The target is stage 0 sporulation protein F, a two-component response regulator from Bacillaceae.

Target sequence: MVILVVDDEIGIRLLLEDILSHEGFTVITAENGKEALKQIEIHSIDLMMLDYKLPIIDGIEVVQHLHKNNCGIPVILMSGLIETASEKTENFPQVKSLLEKPFDIQKVVQLVKDILAKSS

Starting nanobody, numbered sequentially along the chain: QVQLQESGGGLVQAGGSLRLSCAASGTSFIILVAGWYRQAPGKERELVAGIGIFGPTKYADSVKGRFTISRDNAKNTVYLQMNSLKPEDTAVYYCAVMVQFLSGEGGYASYWGQGTQVTVSS

Co-folded model of the target and the binder:
Amino acid sequence: MVILVVDDEIGIRLLLEDILSHEGFTVITAENGKEALKQIEIHSIDLMMLDYKLPIIDGIEVVQHLHKNNCGIPVILMSGLIETASEKTENFPQVKSLLEKPFDIQKVVQLVKDILAKSS
Amino acid sequence: QVQLQESGGGLVQAGGSLRLSCAASGTSFIILVAGWYRQAPGKERELVAGIGIFGPTKYADSVKGRFTISRDNAKNTVYLQMNSLKPEDTAVYYCAVMVQFLSGEGGYASYWGQGTQVTVSS
């Protein structure tokens, strides 16, 4: 199972890579939306953890790209502004969950496992 | 607020060793994850090594087998042991950490060190 982590903050990328790799997932990272879209084309991604606010191409634009291209990659959207992110993404079935920052590490692992179990 | 103090850089002959240290200080926190990055003149910054809660997570291919990242949680310090150094390892090395604050509601923040020069002469 391959997880793409998209966040412009180095600490978040290192943290999620650490905990998800420990659980046996393969983790790929991107620091902006443009890089994320490139990784989706290169790799078979099973789940994307996506920051709502990103430089260059933001998180909502990445979700819009997935929708336009009928890409069914499940998305966990991460945000410090959960209400705004909820409103902007309510019409995108790719977005399976919203995760408020700062988040609980154990709940992140369980959320990822729950979403991947439903997709299989 | 957290401050990072990098040390251990300097000039060394090819084949030699250096140990970089990154000591974090400040208000009640723990280090969750950390990494060492480097940037040589005219080149892009690259991740050298990363370490998390469960130990080392990543090494650049160019340093595998020669560099070891480690941490001492009691001292809030991250280390990079650099062995068998090559002129190509010459760069400014930066420590980056993500901390979790222990006061109030908690929270996370990332910090960068100011950098320490490593120069490897042939």
């Amino acid at each position: 199972m391959v997880i793409l982590v998209v966040d412009d903050e180095i600490g978040i990328r290192l943290l999620l890579e650490d905990i998800l790799s420990h659980e046996g997932f393969t983790v790929i990272t991107a620091e902006n939306g443009k890089e994320a879209l490139k990784q989706i084309e290169i790799h078979s991604i099973d789940l994307m953890m996506l920051d709502y606010k990103l430089p260059i191409i933001d998180g909502i634009e990445v979700v819009q790209h997935l929708h336009k291209n009928n890409c069914g990659i499940p998305v966990i959207l991460m945000s410090g502004l959960i209400e705004t992110a909820s409103e902007k993404t309510e019409n995108f079935p790719q977005v399976k969950s919203l995760l408020e920052k700062p988040f609980d590490i154990q709940k992140v692992v369980q959320l990822v496992k729950d979403i991947l179990a439903k997709s299989s | 607020q957290v401050q990072l103090q990098e040390s251990g850089g300097g000039l060394v002959q090819a084949g030699g060793s250096l140990r970089l240290s990154c000591a974090a200080s400040g208000t009640s926190f723990i280090i969750l994850v950390a990494g060492w990055y480097r940037q040589a003149p005219g080149k892009e910054r690259e991740l050298v090594a990363g370490i998390g809660i469960f130990g080392p997570t990543k090494y650049a291919d160019s340093v595998k087998g020669r560099f070891t990242i480690s941490r001492d949680n009691a001292k809030n310090t991250v280390y990079l042991q650099m062995n068998s150094l090559k002129p190509e390892d010459t760069a400014v090395y930066y420590c980056a950490v993500m901390v979790q604050f222990l006061s109030g509601e908690g929270g996370y923040a990332s910090y960068w060190g100011q950098g320490t020069q490593v120069t490897v002469s042939s």

All structures and binding outcomes here are computed predictions rather than measurements.

Trial 1 mutates the binder's Gly52 to Tyr in CDR2, and predicted binding is weaker. The glycine only grazes the target's Asp18, and with tyrosine the complex cannot be modelled reliably. A large ring may crowd the loop where it approaches the target. The starting design remains the reference.

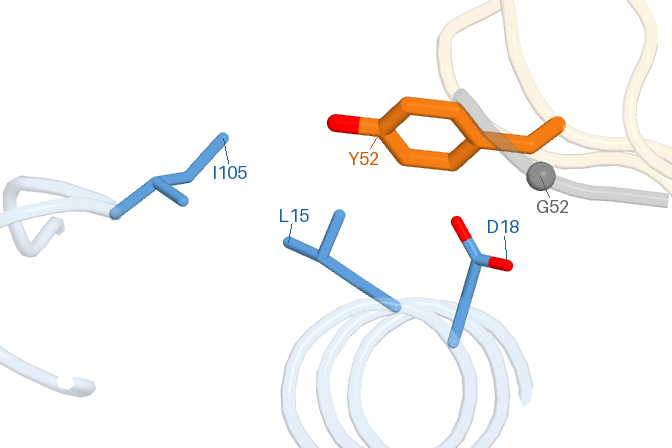
Gly52 to Tyr near target Leu15, Asp18 and Ile105, with the old side chain gray, the new one orange and target residues blue. The close-ups each come from a single predicted structure, whose polar contacts are dashed; the text counts only contacts that most of the models share.

Trial 2 combines Leu32 to Phe in CDR1 with Ile53 to Leu and Gly55 to Leu in CDR2. The modelled interaction gets weaker. In the reference, Leu32 rests against the target's Leu15, the backbone of Ile53 hydrogen-bonds to its Asp18, and Gly55 brushes that aspartate. The variant has no dependable placement, so no single mutation can be blamed.

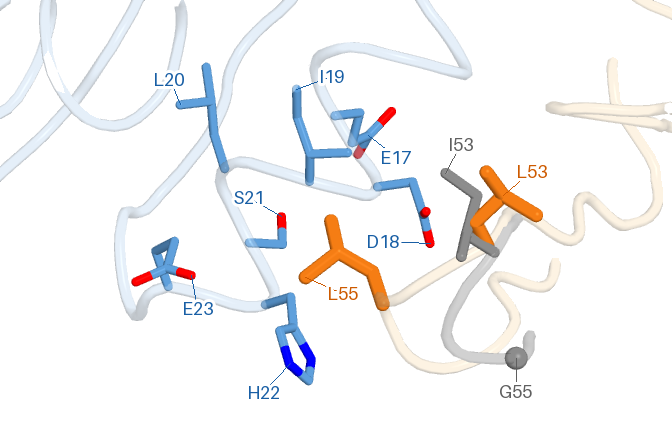
Gly55 to Leu and Ile53 to Leu, overlaid on the earlier pose beside target Glu17 through Glu23.

In trial 3, Ser110 to Asp in CDR3 makes predicted binding stronger. Serine hydrogen-bonds to the target's Glu9 and Gly11 backbone, whereas aspartate gives up these bonds and brings a negative charge near Glu9. The local chemistry does not explain the gain, but the binder also shifts. Its Thr57 and Trp112 lose contact, while Leu32 reaches target Ile105, framework Leu47 meets target Ile10, and the Phe54 backbone bonds to target Asp18. This new seating may be the benefit. The variant becomes the reference.

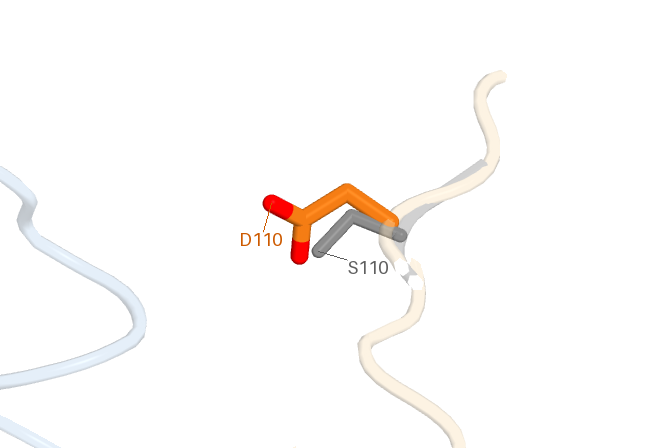
Ser110 to Asp, with the old binder overlaid on the new pose and no target residue near enough to draw.

Trial 4 makes Phe54 to Thr, Gly107 to Phe and Tyr108 to Met, and predicted binding is much weaker. In the reference, Phe54 covers target Asp18, Ile19 and His22, while Tyr108 lies against target Ile12, Pro102 and Phe103, with Gly107 at the edge. No reliable pose emerges. Removing both rings plausibly costs a lot of contact surface, though the effects are not separated.

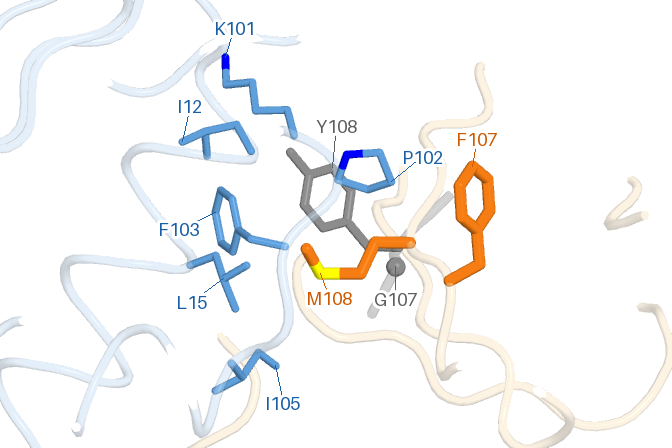
Tyr108 to Met and Gly107 to Phe near target Ile12, Leu15, Pro102 and Phe103.

With Gln100 to Arg in CDR3, trial 5 weakens the modelled interaction. Glutamine skims the target's Ile105, and arginine finds no lasting partner. The binder moves, regaining some starting contacts but losing those of Leu32 with target Ile105 and Leu47 with target Ile10. Both appeared in trial 3, which suggests that they matter.

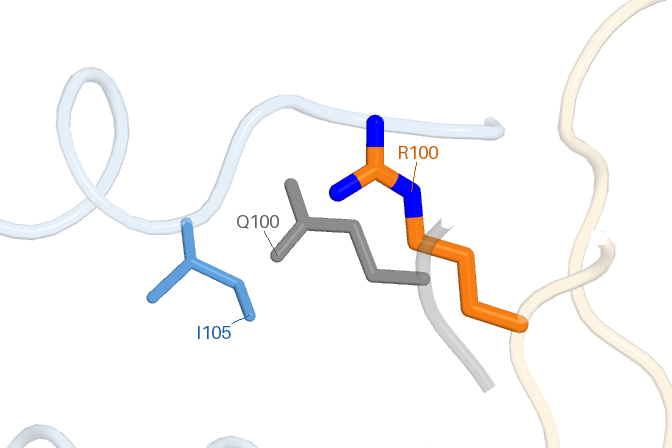
Gln100 to Arg beside target Ile105.

Trial 6 brings together Phe54 to His, Gly106 to Pro and Ala109 to Val. Predicted binding is stronger. Histidine keeps the backbone bond to target Asp18 and the contact with His22, and although it leaves Ile19, its polar ring adds a hydrogen bond to Asp18. Pro106 settles against target Asp104, which glycine hardly reached, and may stiffen CDR3. Position 109 makes no steady contact either way. Binder Tyr108 also gains target Leu15, and binder Asp110 no longer sits close to target Glu9. The credit cannot be divided, and all three mutations enter the reference.

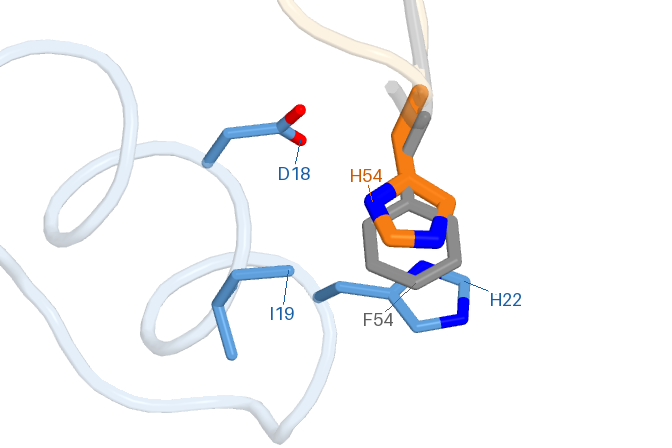
Phe54 to His beside target Asp18, Ile19 and His22.

Trial 7 tests His54 to Arg, and the modelled interaction gets weaker. Arginine forms a salt bridge with target Asp18 and still touches His22, but the binder's Ile53 loses its backbone bond to Asp18. Pairing charges apparently does not make up for replacing the ring and disturbing the loop.

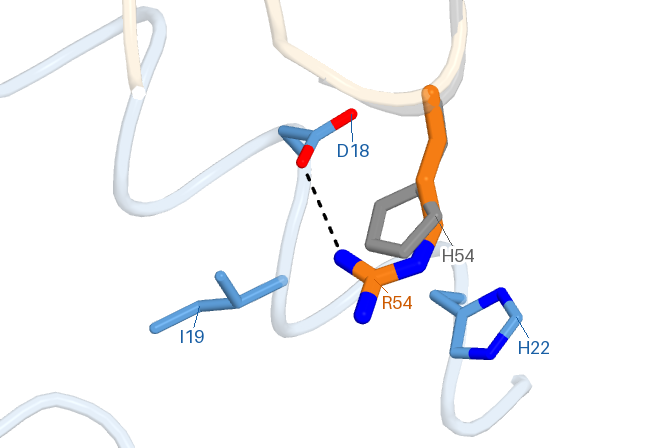
His54 to Arg beside target Asp18, Ile19 and His22.

Ile51 to Val, Gly52 to Arg and Tyr108 to Leu make up trial 8, where predicted binding is far weaker. Valine loses a faint contact with target Leu14. Arg52 reaches Leu14 and forms salt bridges with target Glu17 and Asp18, while binder Pro56 leaves Asp18. Leu108 keeps target Leu15 and Phe103, bonds to the latter's backbone and reaches Ile105, but gives up Ile12 and Pro102. The lost ring or a crowded CDR2 could outweigh the new contacts.

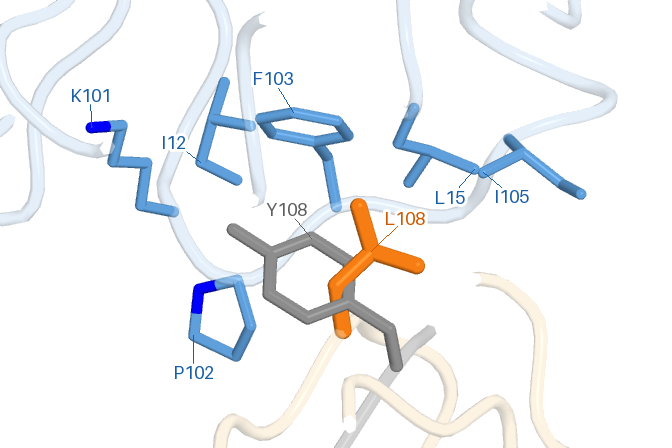
Tyr108 to Leu near target Ile12, Leu15, Pro102, Phe103 and Ile105.

Trial 9 changes Gly107 to Arg and leaves predicted binding about the same. Where glycine merely skirts the target's loop, arginine lies along Pro102 and Phe103, bonds to the Pro102 backbone and pairs with Glu100. The cost of immobilizing and desolvating a long side chain may cancel these gains. The reference keeps glycine.

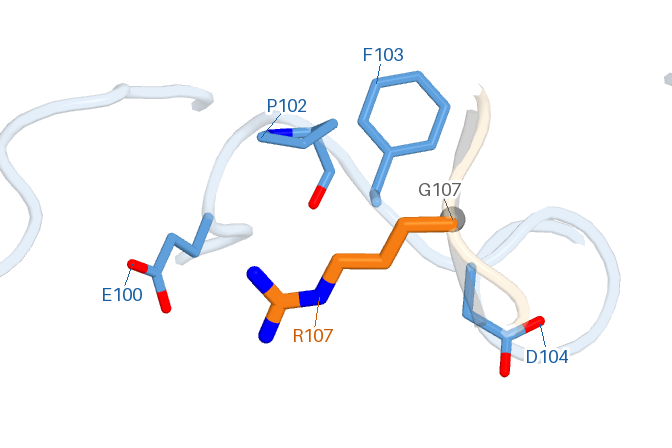
Gly107 to Arg near target Glu100, Pro102, Phe103 and Asp104.

In trial 10, Lys58 to Arg in CDR2 has little effect on the modelled interaction. Arginine preserves the salt bridge to target Glu17 but drops the contact with Leu14, which therefore seems dispensable for this residue. Lysine stays.

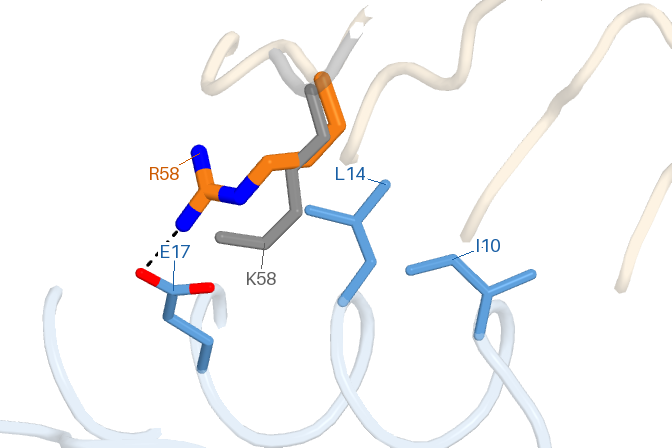
Lys58 to Arg near target Ile10, Leu14 and Glu17.

Trial 11 takes His54 to Lys, and predicted binding becomes much weaker. Lysine retains the backbone bond and the contacts with target Asp18 and His22, but lacks histidine's side-chain hydrogen bond. Together with trial 7, this suggests that a compact ring suits the site better than a flexible cation, although the contacts hardly explain so large a drop.

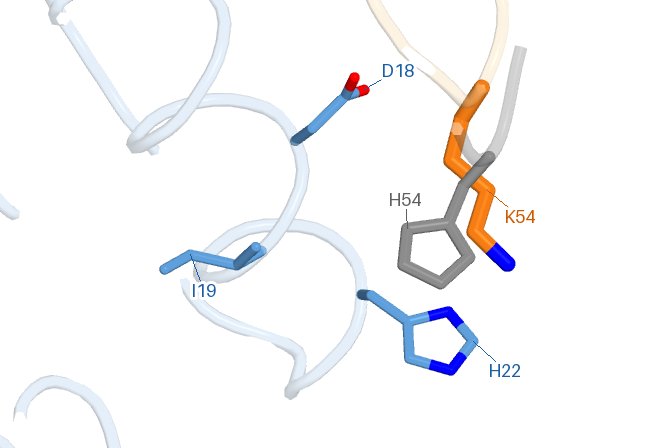
His54 to Lys beside target Asp18, Ile19 and His22.

For trial 12, Gly52 to Arg, Lys58 to Ser and Gly107 to Arg go in together, giving weaker predicted binding. Arg52 pairs with target Glu17, the short Ser58 no longer does, and Arg107 again lies along target Pro102 and Phe103. Binder Ile53 and Pro56 both lose their hold on target Asp18. Since Arg107 alone is neutral, the CDR2 mutations are the likelier cause.

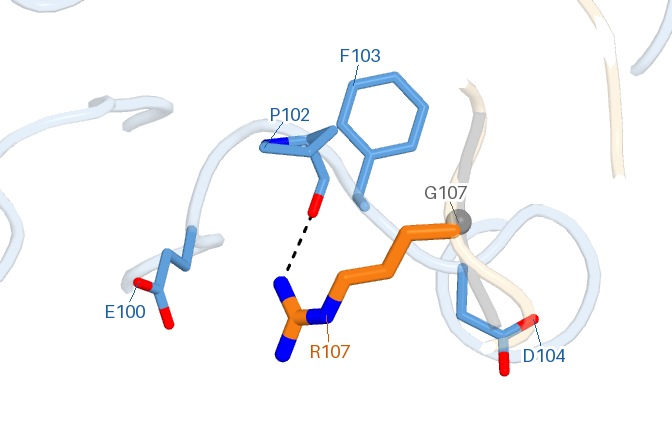
Gly107 to Arg near target Glu100, Pro102, Phe103 and Asp104.

The modelled interaction gets weaker with Ile53 to Thr in trial 13. Both residues make the same backbone bond to target Asp18, so the contacts offer no explanation. Isoleucine's larger hydrophobic side chain may help support the loop.

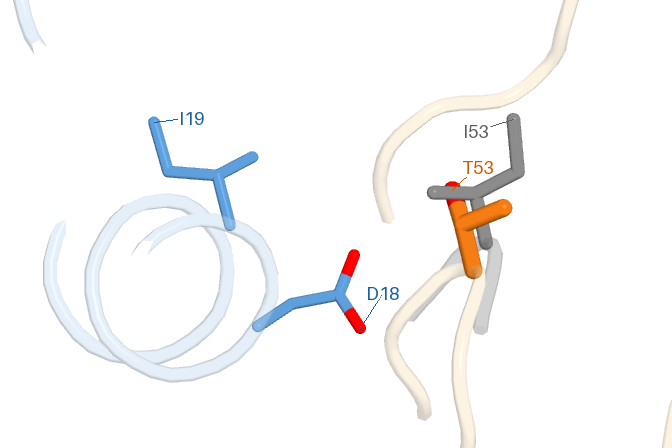
Ile53 to Thr near target Asp18 and Ile19.

Trial 14 tries Lys58 to His, with predicted binding essentially unchanged. Histidine abandons target Leu14 and the Glu17 salt bridge and leans on Ile10 instead. The salt bridge appears replaceable, and the reference is kept.

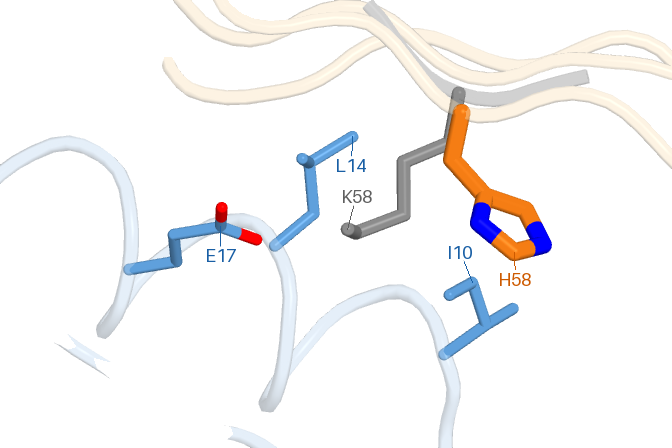
Lys58 to His near target Ile10, Leu14 and Glu17.

Trial 15 joins Leu32 to Gln, Ile51 to Pro and Tyr108 to Leu. The modelled interaction is far weaker, with no trustworthy pose. In the reference, Leu32 and Tyr108 share the hydrophobic surface around target Leu15, while Ile51 only brushes target Leu14. Glutamine is a polar substitute, leucine covers less than tyrosine, and proline could distort the strand entering CDR2. Any of these might contribute.

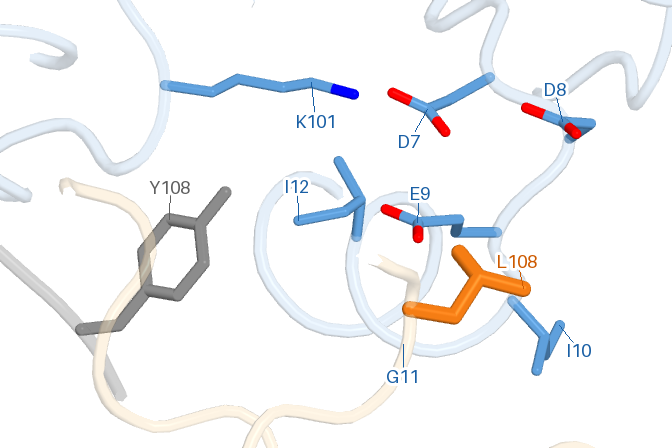
Tyr108 to Leu, overlaid on the earlier pose with target Asp7 through Ile12 and Lys101.

Trial 16 applies Val33 to Ile, Gly52 to Asn and Pro106 to Val, and predicted binding again comes out much weaker. Val33 in CDR1 sits against target Leu14 and Leu15, Gly52 lies near target Leu14 and Asp18, and Pro106 touches target Asp104. The variant's placement is uncertain, but added bulk at both 33 and 52 could hold the binder off the helix.

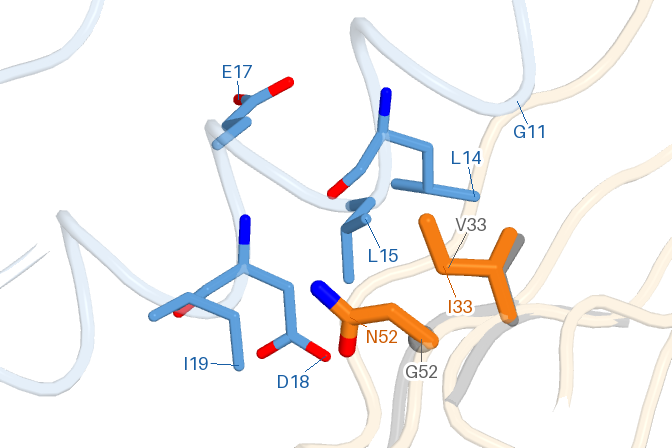
Val33 to Ile and Gly52 to Asn, overlaid on the earlier pose near target Leu14, Leu15 and Asp18.

In trial 17, Pro56 to Ala in CDR2 strengthens the modelled interaction. Proline touches target Leu14 and Asp18 but has no backbone NH to donate. Alanine has one, and the backbones of both Ala56 and Gly55 now bond to Asp18. Binder His54 trades its side-chain bond for contact with target Ile19, and binder Lys58 leaves target Leu14 and Glu17. Fuller backbone bonding around the aspartate probably outweighs the losses. This variant is the new reference.

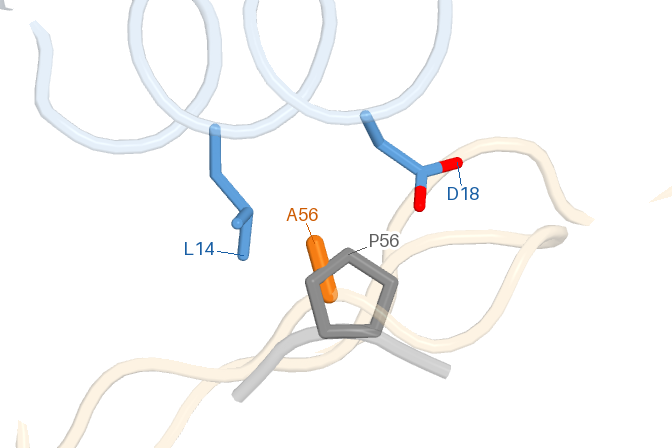
Pro56 to Ala beside target Leu14 and Asp18.

Trial 18 introduces Val33 to Asp, Gly50 to Asn and Lys58 to Tyr, and predicted binding is far weaker. Asn50 and Tyr58 gain contact with target Leu14, but Asp33 scarcely reaches the target's Leu14 and Leu15, which valine covered. Binder Gly55 and Ala56 lose their bonds to target Asp18, and His54 leaves target Ile19. A charge facing the leucines is a likely culprit, though it is not tested alone.

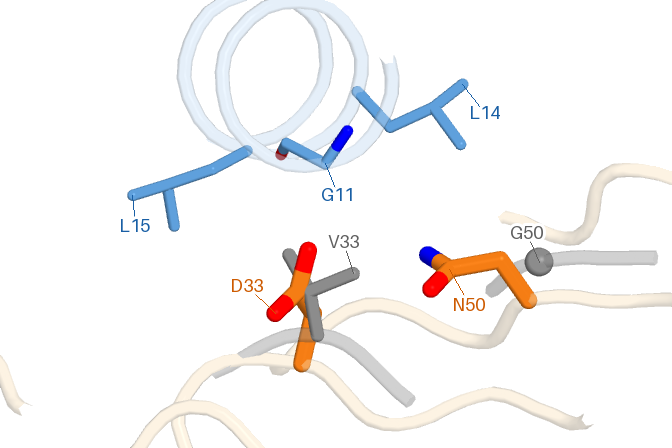
Val33 to Asp and Gly50 to Asn near target Gly11, Leu14 and Leu15.

The best design overall comes from trial 17 and carries Phe54 to His, Pro56 to Ala, Gly106 to Pro, Ala109 to Val and Ser110 to Asp. Its interface is modelled with confidence, and its predicted binding is far stronger than at the start.

Final sequence: QVQLQESGGGLVQAGGSLRLSCAASGTSFIILVAGWYRQAPGKERELVAGIGIHGATKYADSVKGRFTISRDNAKNTVYLQMNSLKPEDTAVYYCAVMVQFLSGEPGYVDYWGQGTQVTVSS

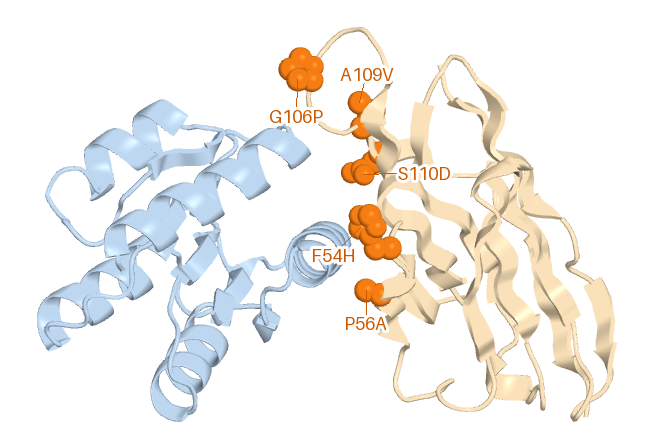
The final complex, with the target pale blue, the binder pale orange and side chains that differ from the start as orange spheres.

The predictions favor a binder that surrounds the target's Asp18 with backbone hydrogen bonds from positions 53 to 56. That loop does best with Gly52, a hydrophobic Ile53, a ring such as histidine at 54 facing target Ile19 and His22, and alanine rather than proline at 56.

They also favor hydrophobic cover nearby. Binder Leu32, Val33 and Met98 meet target Leu15, with Leu32 extending to Ile105 and Val33 to Leu14. Binder Leu47 meets target Ile10, and the ring of Tyr108 spans target Ile12, Leu15, Pro102 and Phe103. Support for these residues comes mainly from contacts and combined mutations. Asp110 is favored, perhaps through the pose, and Pro106 and Val109 only as a set with His54.

Positions 58 and 107 tolerate some change without predicted gain. The predictions argue against bulk at 52, long cations at 54, arginine at 100 and, less directly, polar residues at 32 or 33. Added salt bridges never accompany stronger predicted binding here, so they are a poor reason to disturb the backbone's fit around target Asp18.